Student: What are the two sequences?

Tutor: The target is a CRISPR-associated protein from Ignavibacteria, possibly just one domain: MQKFLINYTNHPSNKWSVEQTEDALQQWTGIIDFAFPVIEPEWNREELETTFNNFLEEVKEMMACEGRELESADFLVMGDFRYTYYTVNRLKEMGLLVFSHAGRRNVVETDNKTISQFKFIRFVEYF

The starting binder is a nanobody, numbered sequentially like the target: QVKLQESGGGLVQPGESLTLSCAVSVRISDFNEVGWYRQAPGKQREMVASITSDGSTIYLDSVKGRFTVSRDNTKNTVKLQMNSLKPEDTAIYYCNAVRKRGKASAYYWGQGTQVTVSS

Predicted starting complex, target first:
Amino acid sequence: MQKFLINYTNHPSNKWSVEQTEDALQQWTGIIDFAFPVIEPEWNREELETTFNNFLEEVKEMMACEGRELESADFLVMGDFRYTYYTVNRLKEMGLLVFSHAGRRNVVETDNKTISQFKFIRFVEYF
Amino acid sequence: QVKLQESGGGLVQPGESLTLSCAVSVRISDFNEVGWYRQAPGKQREMVASITSDGSTIYLDSVKGRFTVSRDNTKNTVKLQMNSLKPEDTAIYYCNAVRKRGKASAYYWGQGTQVTVSS
Repeated sequence: MQKFLINYTNHPSNKWSVEQTEDALQQWTGIIDFAFPVIEPEWNREELETTFNNFLEEVKEMMACEGRELESADFLVMGDFRYTYYTVNRLKEMGLLVFSHAGRRNVVETDNKTISQFKFIRFVEYF
Repeated sequence: QVKLQESGGGLVQPGESLTLSCAVSVRISDFNEVGWYRQAPGKQREMVASITSDGSTIYLDSVKGRFTVSRDNTKNTVKLQMNSLKPEDTAIYYCNAVRKRGKASAYYWGQGTQVTVSS
């Protein structure tokens, strides 16, 4: 069964570590990036609903181009708290699998600055 | 199902050449971009070379003038000619194809082929 991971985050998958990509490809045939939208402070449920419905229609179109139904999509969702919560609930109500990723943030010091780096550990299903 | 299969990796001496090949199970013209990424030990994966459907090419700065990406739409293959190889080029090389629709990008990856340039 071919399943795709819909990457609904602002971390495009071609920039993921090889470890994260390889872990994903153990579970999914391919990764489809959708940039997580900018959520305006004044938006309420109506605007979030419209944004989600447009996103879902775009996912359906992309899945159709891959010869697959929506049910062949699993979702990685991370971004603005309000929209993430709304989106995860909507997708779970439809019986779709929704993930976040877990990782560790490490501090790495270079010649003249301190850099905080994220290290991927695993994908974690929203429950 | 889209499948990418790399071949042509191996162990070489500095200054030598290798040609990597990637067989694609569907028409290459169906993709907006095809190309090559690599990951060296302890480093992040980086794009090495890419060729778009209109024939435009993009190269990582450190390989410009030494590497050439090409594709053969008839044979459904993508090639990377690697000349003047250096120890810094040691990495696993991955074939990659991208299909774009609207705001979405689907990425497909091969399993990788090892290139080792002796130090």

Student: Where do they meet?

Tutor: The binder's CDR3 loop runs along the target strand from Ile31 to Phe34 and reaches Phe4 and the helix bearing Met62, Cys65 and Glu66. Its framework rests against target Asn14, Val18, Thr21 and Leu25. All structures and outcomes here are computed predictions, not measurements.

Student: What does the binder mutation p.Ser105Lys do?

Tutor: It ranks about level with the start, which remains the running best. Either residue makes a backbone-to-backbone hydrogen bond with target Asp33, which needs no particular side chain. Binder Tyr108 and Trp109 lose some packing, at no apparent cost.

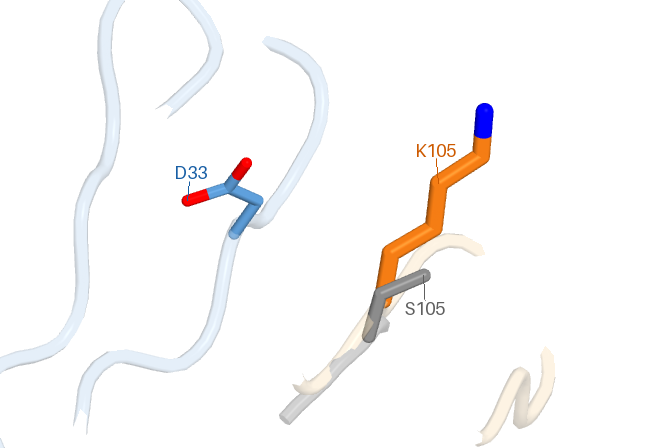
p.Ser105Lys beside target Asp33, with the old side chain gray, the new one orange and target residues blue. Here and below, any dashes link polar atoms that lie close in one sampled model; some don't hold up in repeat predictions, and the text doesn't count them.

Student: And p.Ser105Leu + p.Ala106Leu + p.Tyr107Ser?

Tutor: The modelled interface deteriorates sharply, leaving no reliable pose. Tyr107 lay against target Asn14 and Asp33, and serine is probably too small to replace it, though the mutations cannot be judged separately.

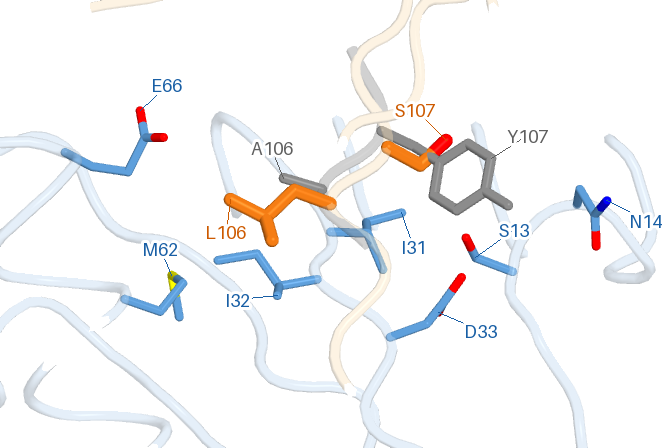
p.Tyr107Ser and p.Ala106Leu near target Asn14, Ile31, Ile32 and Asp33.

Student: What about p.Ser105Tyr?

Tutor: It ranks lower, and the binder's placement becomes uncertain. Since lysine is tolerated, a rigid ring may be harder to fit beside target Asp33 than a flexible chain.

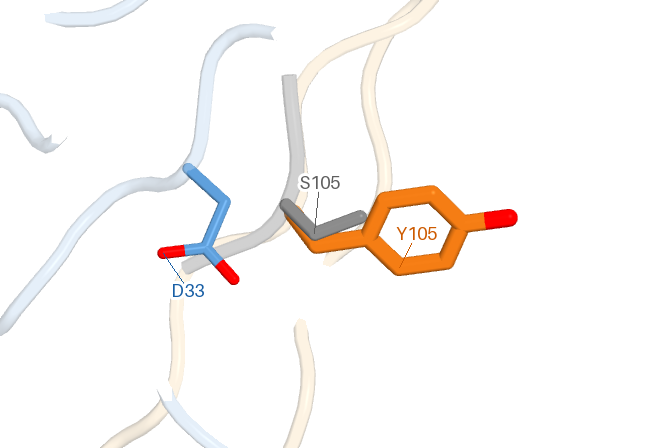
p.Ser105Tyr beside target Asp33.

Student: How does p.Arg99Tyr + p.Arg101Thr + p.Ser105Tyr fare?

Tutor: It is strongly disfavored by the calculation, with no dependable pose. Arg99 formed a salt bridge with target Glu66, and Arg101 lay along target Met62 and Cys65. Losing their charge and reach plausibly adds to the tyrosine's cost at 105.

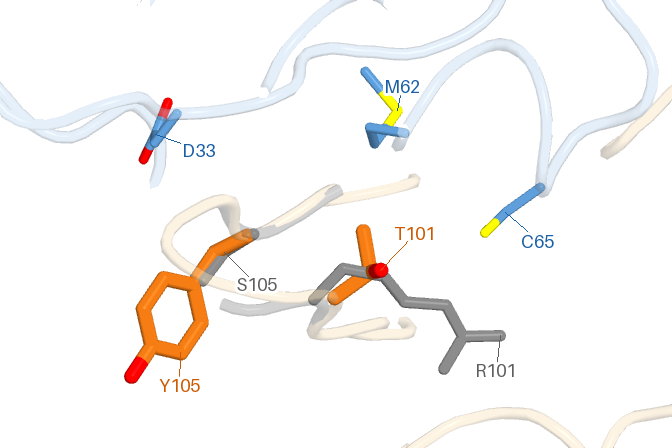
p.Arg101Thr and p.Ser105Tyr with target Asp33, Met62 and Cys65.

Student: And p.Ala104Lys?

Tutor: That is predicted to impair binding. Alanine nestled against target Phe34 and Met62, where a long, charged side chain may not fit, but the new pose is too uncertain to tell.

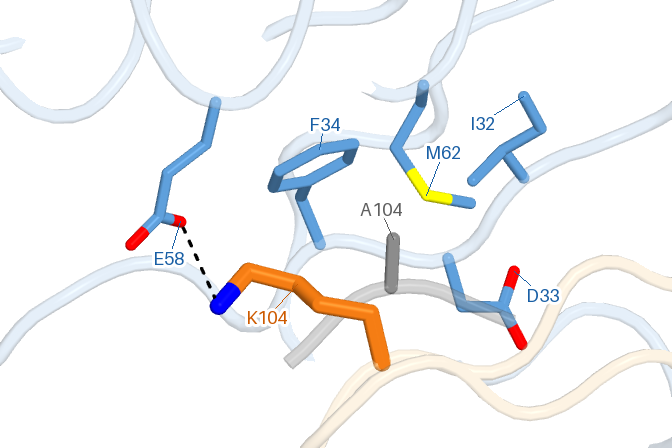
p.Ala104Lys near target Phe34, Glu58 and Met62.

Student: What happens with p.Tyr107Trp?

Tutor: It is predicted to bind much more tightly and becomes the running best. Like tyrosine, tryptophan rests on target Asn14 and pairs its backbone with target Ile31. Packing against target Asp33 gives way to a hydrogen bond, suggesting that the indole offers both a broad face and a well-placed donor.

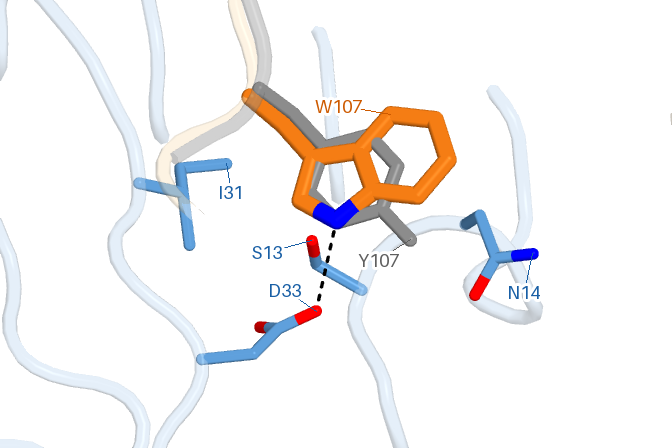
p.Tyr107Trp with target Asn14, Ile31 and Asp33.

Student: With Trp107 in place, what does p.Tyr108Asn do?

Tutor: It ranks far lower. Tyrosine covered target Phe4 and Gly30 while hydrogen bonding to target Glu66. Asparagine holds no lasting contact, presumably being too short, and binder Gln1 and Arg45 also lose contacts.

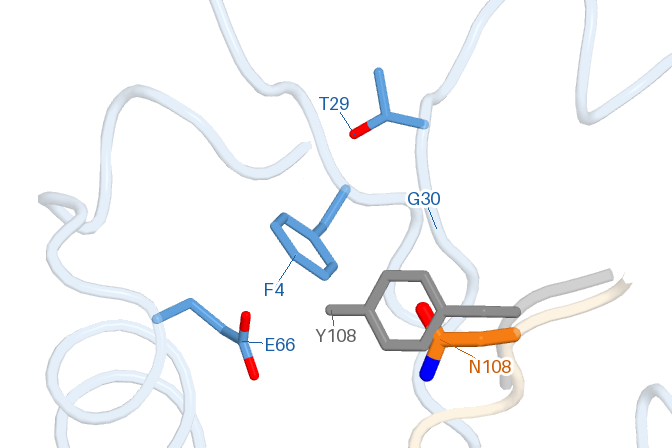
p.Tyr108Asn near target Phe4, Gly30 and Glu66.

Student: And p.Arg99Lys + p.Arg101His + p.Ala106Ser?

Tutor: The modelled interface deteriorates greatly. Lys99 keeps the salt bridge to target Glu66 but not the packing. His101 hydrogen bonds to that glutamate, giving up target Cys65 and the salt bridge Arg101 makes with target Glu61 in the running best. Ser106 only grazes the target strand. Binder Tyr108 loses both target Phe4 and Glu66, so the damage may be partly indirect.

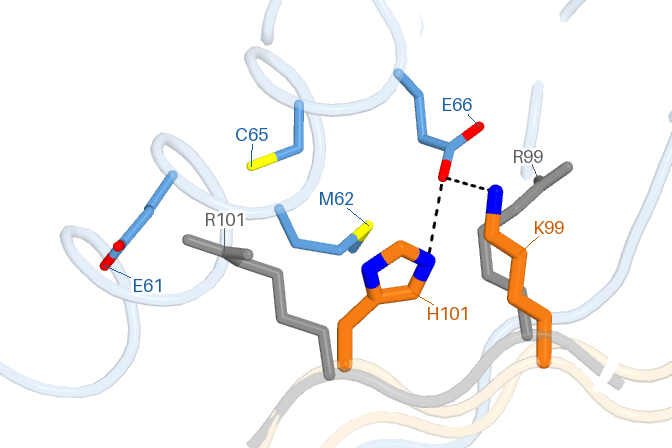
p.Arg101His and p.Arg99Lys with target Glu61, Met62, Cys65 and Glu66.

Student: What about p.Tyr108Lys?

Tutor: It is predicted to bind far more weakly. Lysine gains a salt bridge with target Glu66 but abandons target Phe4 and Gly30. Charge pairing apparently cannot replace the ring's packing.

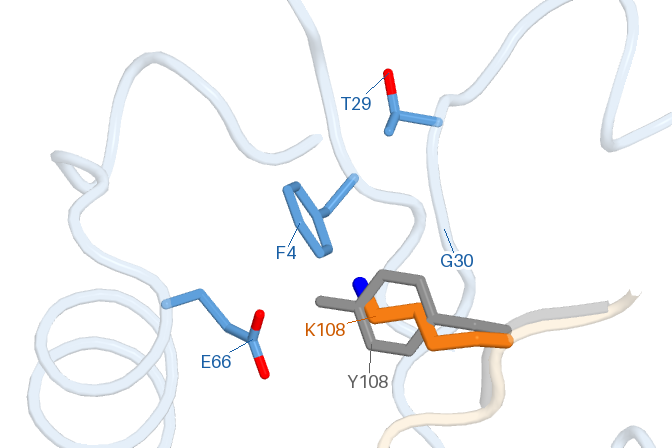
p.Tyr108Lys near target Phe4, Gly30 and Glu66.

Student: How does p.Phe31Leu + p.Lys103Ser + p.Trp107Tyr compare?

Tutor: It ranks far below the running best. Binder position 31, in CDR1, stays off the interface, and Ser103 gains a hydrogen bond to target Glu58. Tyr107 loses the hydrogen bond to target Asp33, and this reversal is the likeliest cause, given the earlier single mutation.

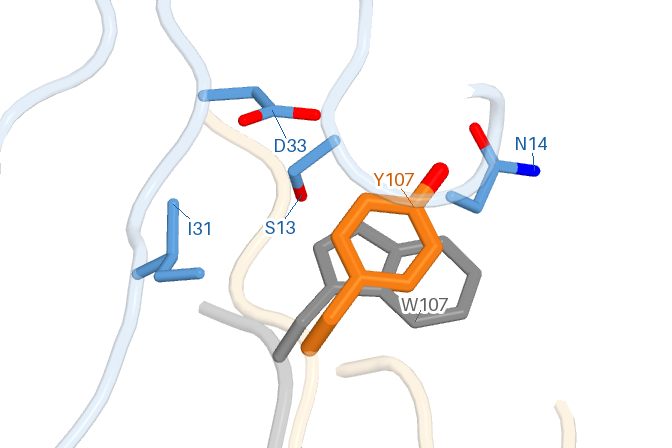
p.Trp107Tyr with target Asn14, Ile31 and Asp33.

Student: And p.Ala104Gly?

Tutor: It is predicted to improve binding and joins Trp107 in the running best. Glycine only brushes target Phe34 and Met62, where alanine packed, but binder Lys103 gains a backbone hydrogen bond to target Glu58. Glycine's flexibility may let the loop settle differently.

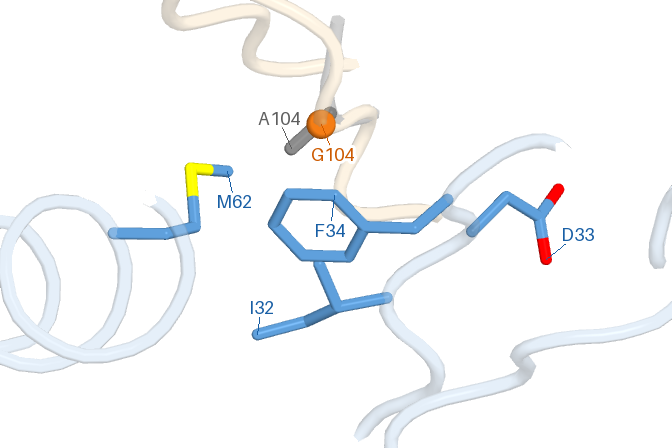
p.Ala104Gly near target Phe34 and Met62.

Student: What comes of p.Arg99Phe + p.Lys103Gly + p.Gly104Asp?

Tutor: It is heavily disfavored by the calculation and finds no trustworthy pose. It removes the Arg99 charge that paired with target Glu66 and the Lys103 side chain that lay on target Phe34 and Glu58. It also puts an acid near target Asp33 and Glu58. Any of these could contribute.

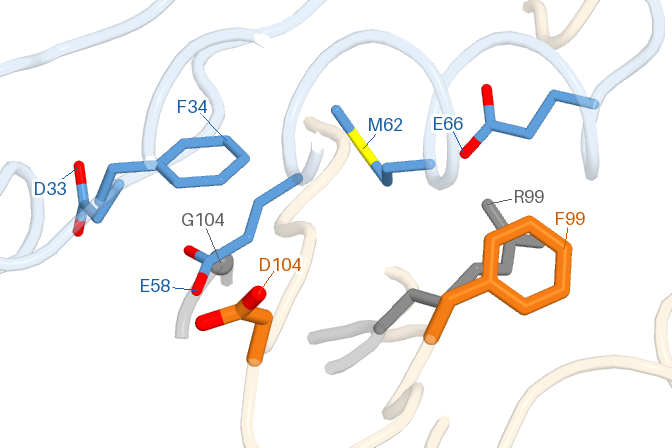
p.Gly104Asp and p.Arg99Phe near target Asp33, Phe34, Glu58 and Glu66.

Student: And p.Arg101Lys + p.Ser105Thr + p.Tyr108Lys?

Tutor: It ranks lower. Lys101 and Thr105 preserve their predecessors' contacts, while Lys108 trades packing on target Phe4 and a hydrogen bond for a salt bridge with target Glu66. That trade is the main suspect, as Lys108 was also disfavored alone.

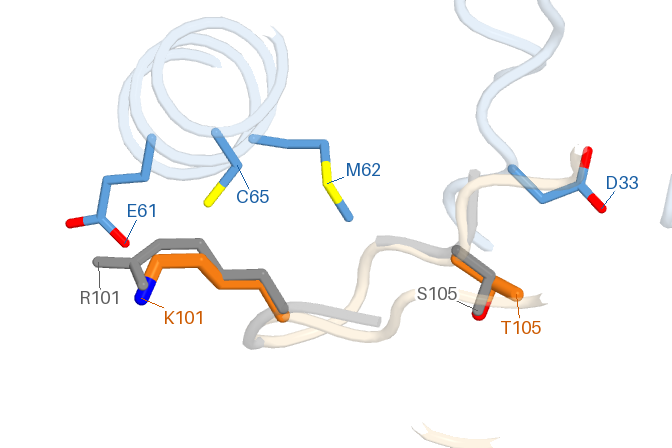
p.Arg101Lys and p.Ser105Thr with target Asp33, Met62 and Cys65.

Student: What about p.Arg99Glu + p.Gly102Asp + p.Tyr108Trp?

Tutor: It is predicted to impair binding severely, and no pose is convincing. Repulsion is plausible, since Arg99 paired with target Glu66 and Gly102 lay near target Glu58. Trp108 also lacks tyrosine's hydroxyl, but its own effect is unknown.

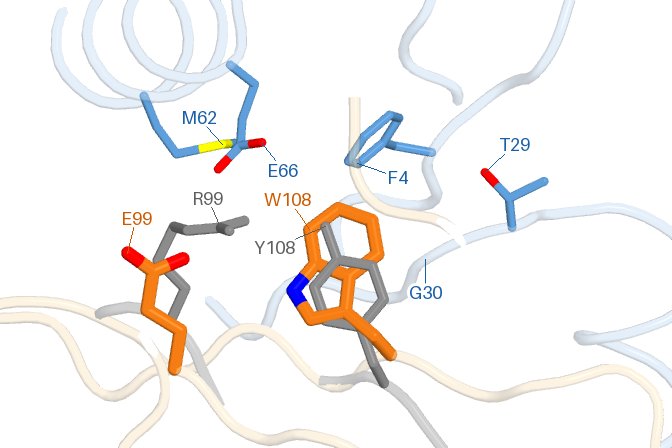
p.Tyr108Trp and p.Arg99Glu near target Phe4, Met62 and Glu66.

Student: How does p.Ser105Trp fare?

Tutor: It ranks much lower. The backbone bond to target Asp33 survives, but binder Arg45 loses its hydrogen bond to the target Trp16 backbone, and binder Arg99 stops packing against target Glu66. The bulky ring may shift the binder.

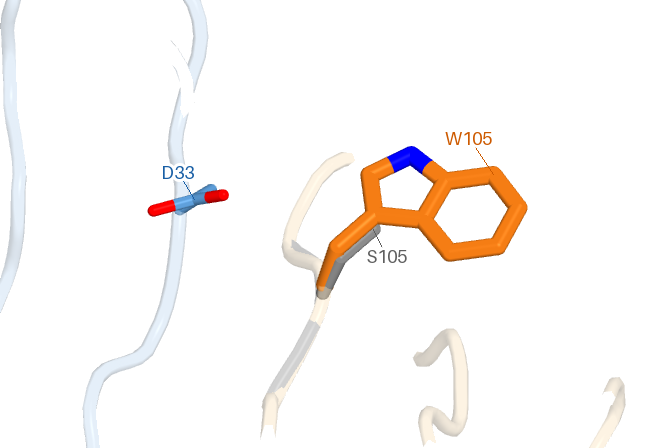
p.Ser105Trp beside target Asp33.

Student: And p.Ser105Tyr, now alongside Gly104 and Trp107?

Tutor: It is predicted to bind more weakly. The backbone bond to target Asp33 holds, but the ring adds no contact and binder Arg99 again loses packing on target Glu66. These contacts only partly explain the drop.

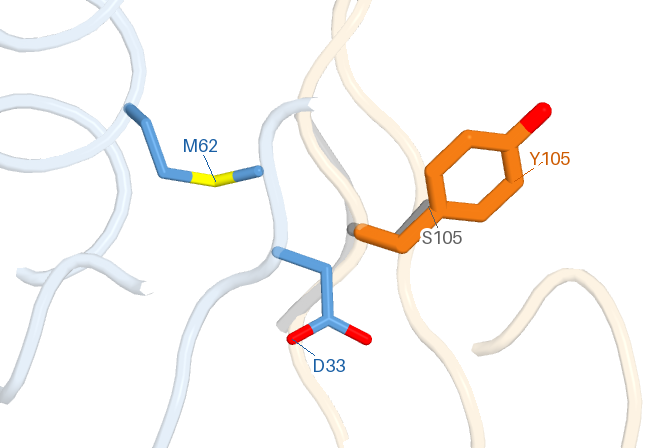
p.Ser105Tyr near target Asp33 and Met62.

Student: What does p.Ser56Lys + p.Ser105Lys + p.Ala106Leu do?

Tutor: The modelled interface improves, making this variant the running best. Position 56, in CDR2, stays off the target, and Lys105 keeps the backbone bond to target Asp33. Ala106 packed only against target Ile32, whereas leucine also reaches target Phe4, Gly30, Met62 and Glu66. Binder Arg45 gains a hydrogen bond to the target Ser13 backbone, and binder Tyr108 meets target Thr29.

Leucine filling a largely hydrophobic hollow is an attractive explanation, but no variant isolates it. Its earlier, poorly ranked appearance came with Leu105 and Ser107.

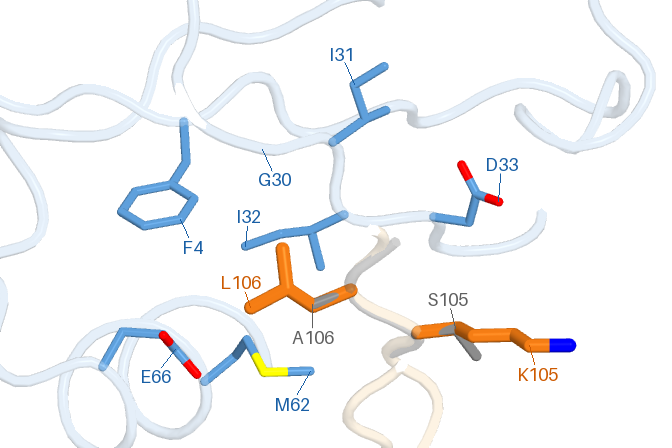
p.Ala106Leu and p.Ser105Lys with target Phe4, Gly30, Ile32, Asp33, Met62 and Glu66.

Student: Which design is best overall?

Tutor: That one, carrying p.Ser56Lys + p.Ala104Gly + p.Ser105Lys + p.Ala106Leu + p.Tyr107Trp. It ranks far above the start, with a confidently predicted interface: QVKLQESGGGLVQPGESLTLSCAVSVRISDFNEVGWYRQAPGKQREMVASITSDGKTIYLDSVKGRFTVSRDNTKNTVKLQMNSLKPEDTAIYYCNAVRKRGKGKLWYWGQGTQVTVSS

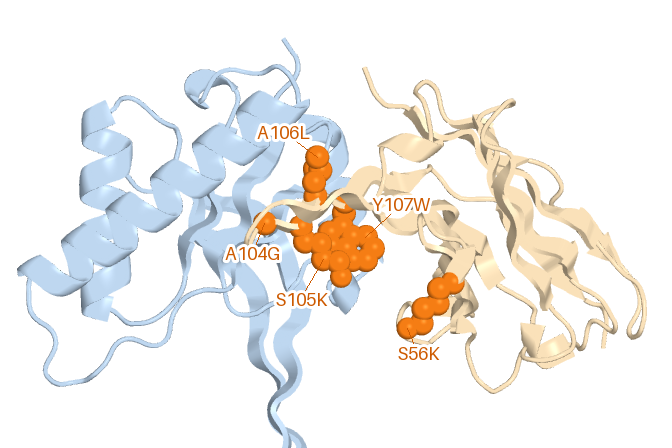
The final complex, with the target pale blue, the binder pale orange and the side chains that differ from the start as orange spheres.

Student: So what does this target want from a binder?

Tutor: The predictions favor a CDR3 whose backbone pairs with target Ile31 and Asp33, supported by framework contacts around target Asn14 and Val18. The clearest preferences are tryptophan at binder 107, against target Asn14 and Asp33, and tyrosine at 108, spanning target Phe4 and Glu66. Glycine is favored at 104, and serine or lysine suits 105.

Evidence from combined mutations alone supports leucine at 106, between target Phe4, Ile32 and Met62, and keeping Arg99, Arg101 and Lys103 along the target's acidic helix. The calculation argues against aromatic rings at 105, lysine at 104, asparagine or lysine at 108 and, less certainly, new acids facing target Glu58 or Glu66.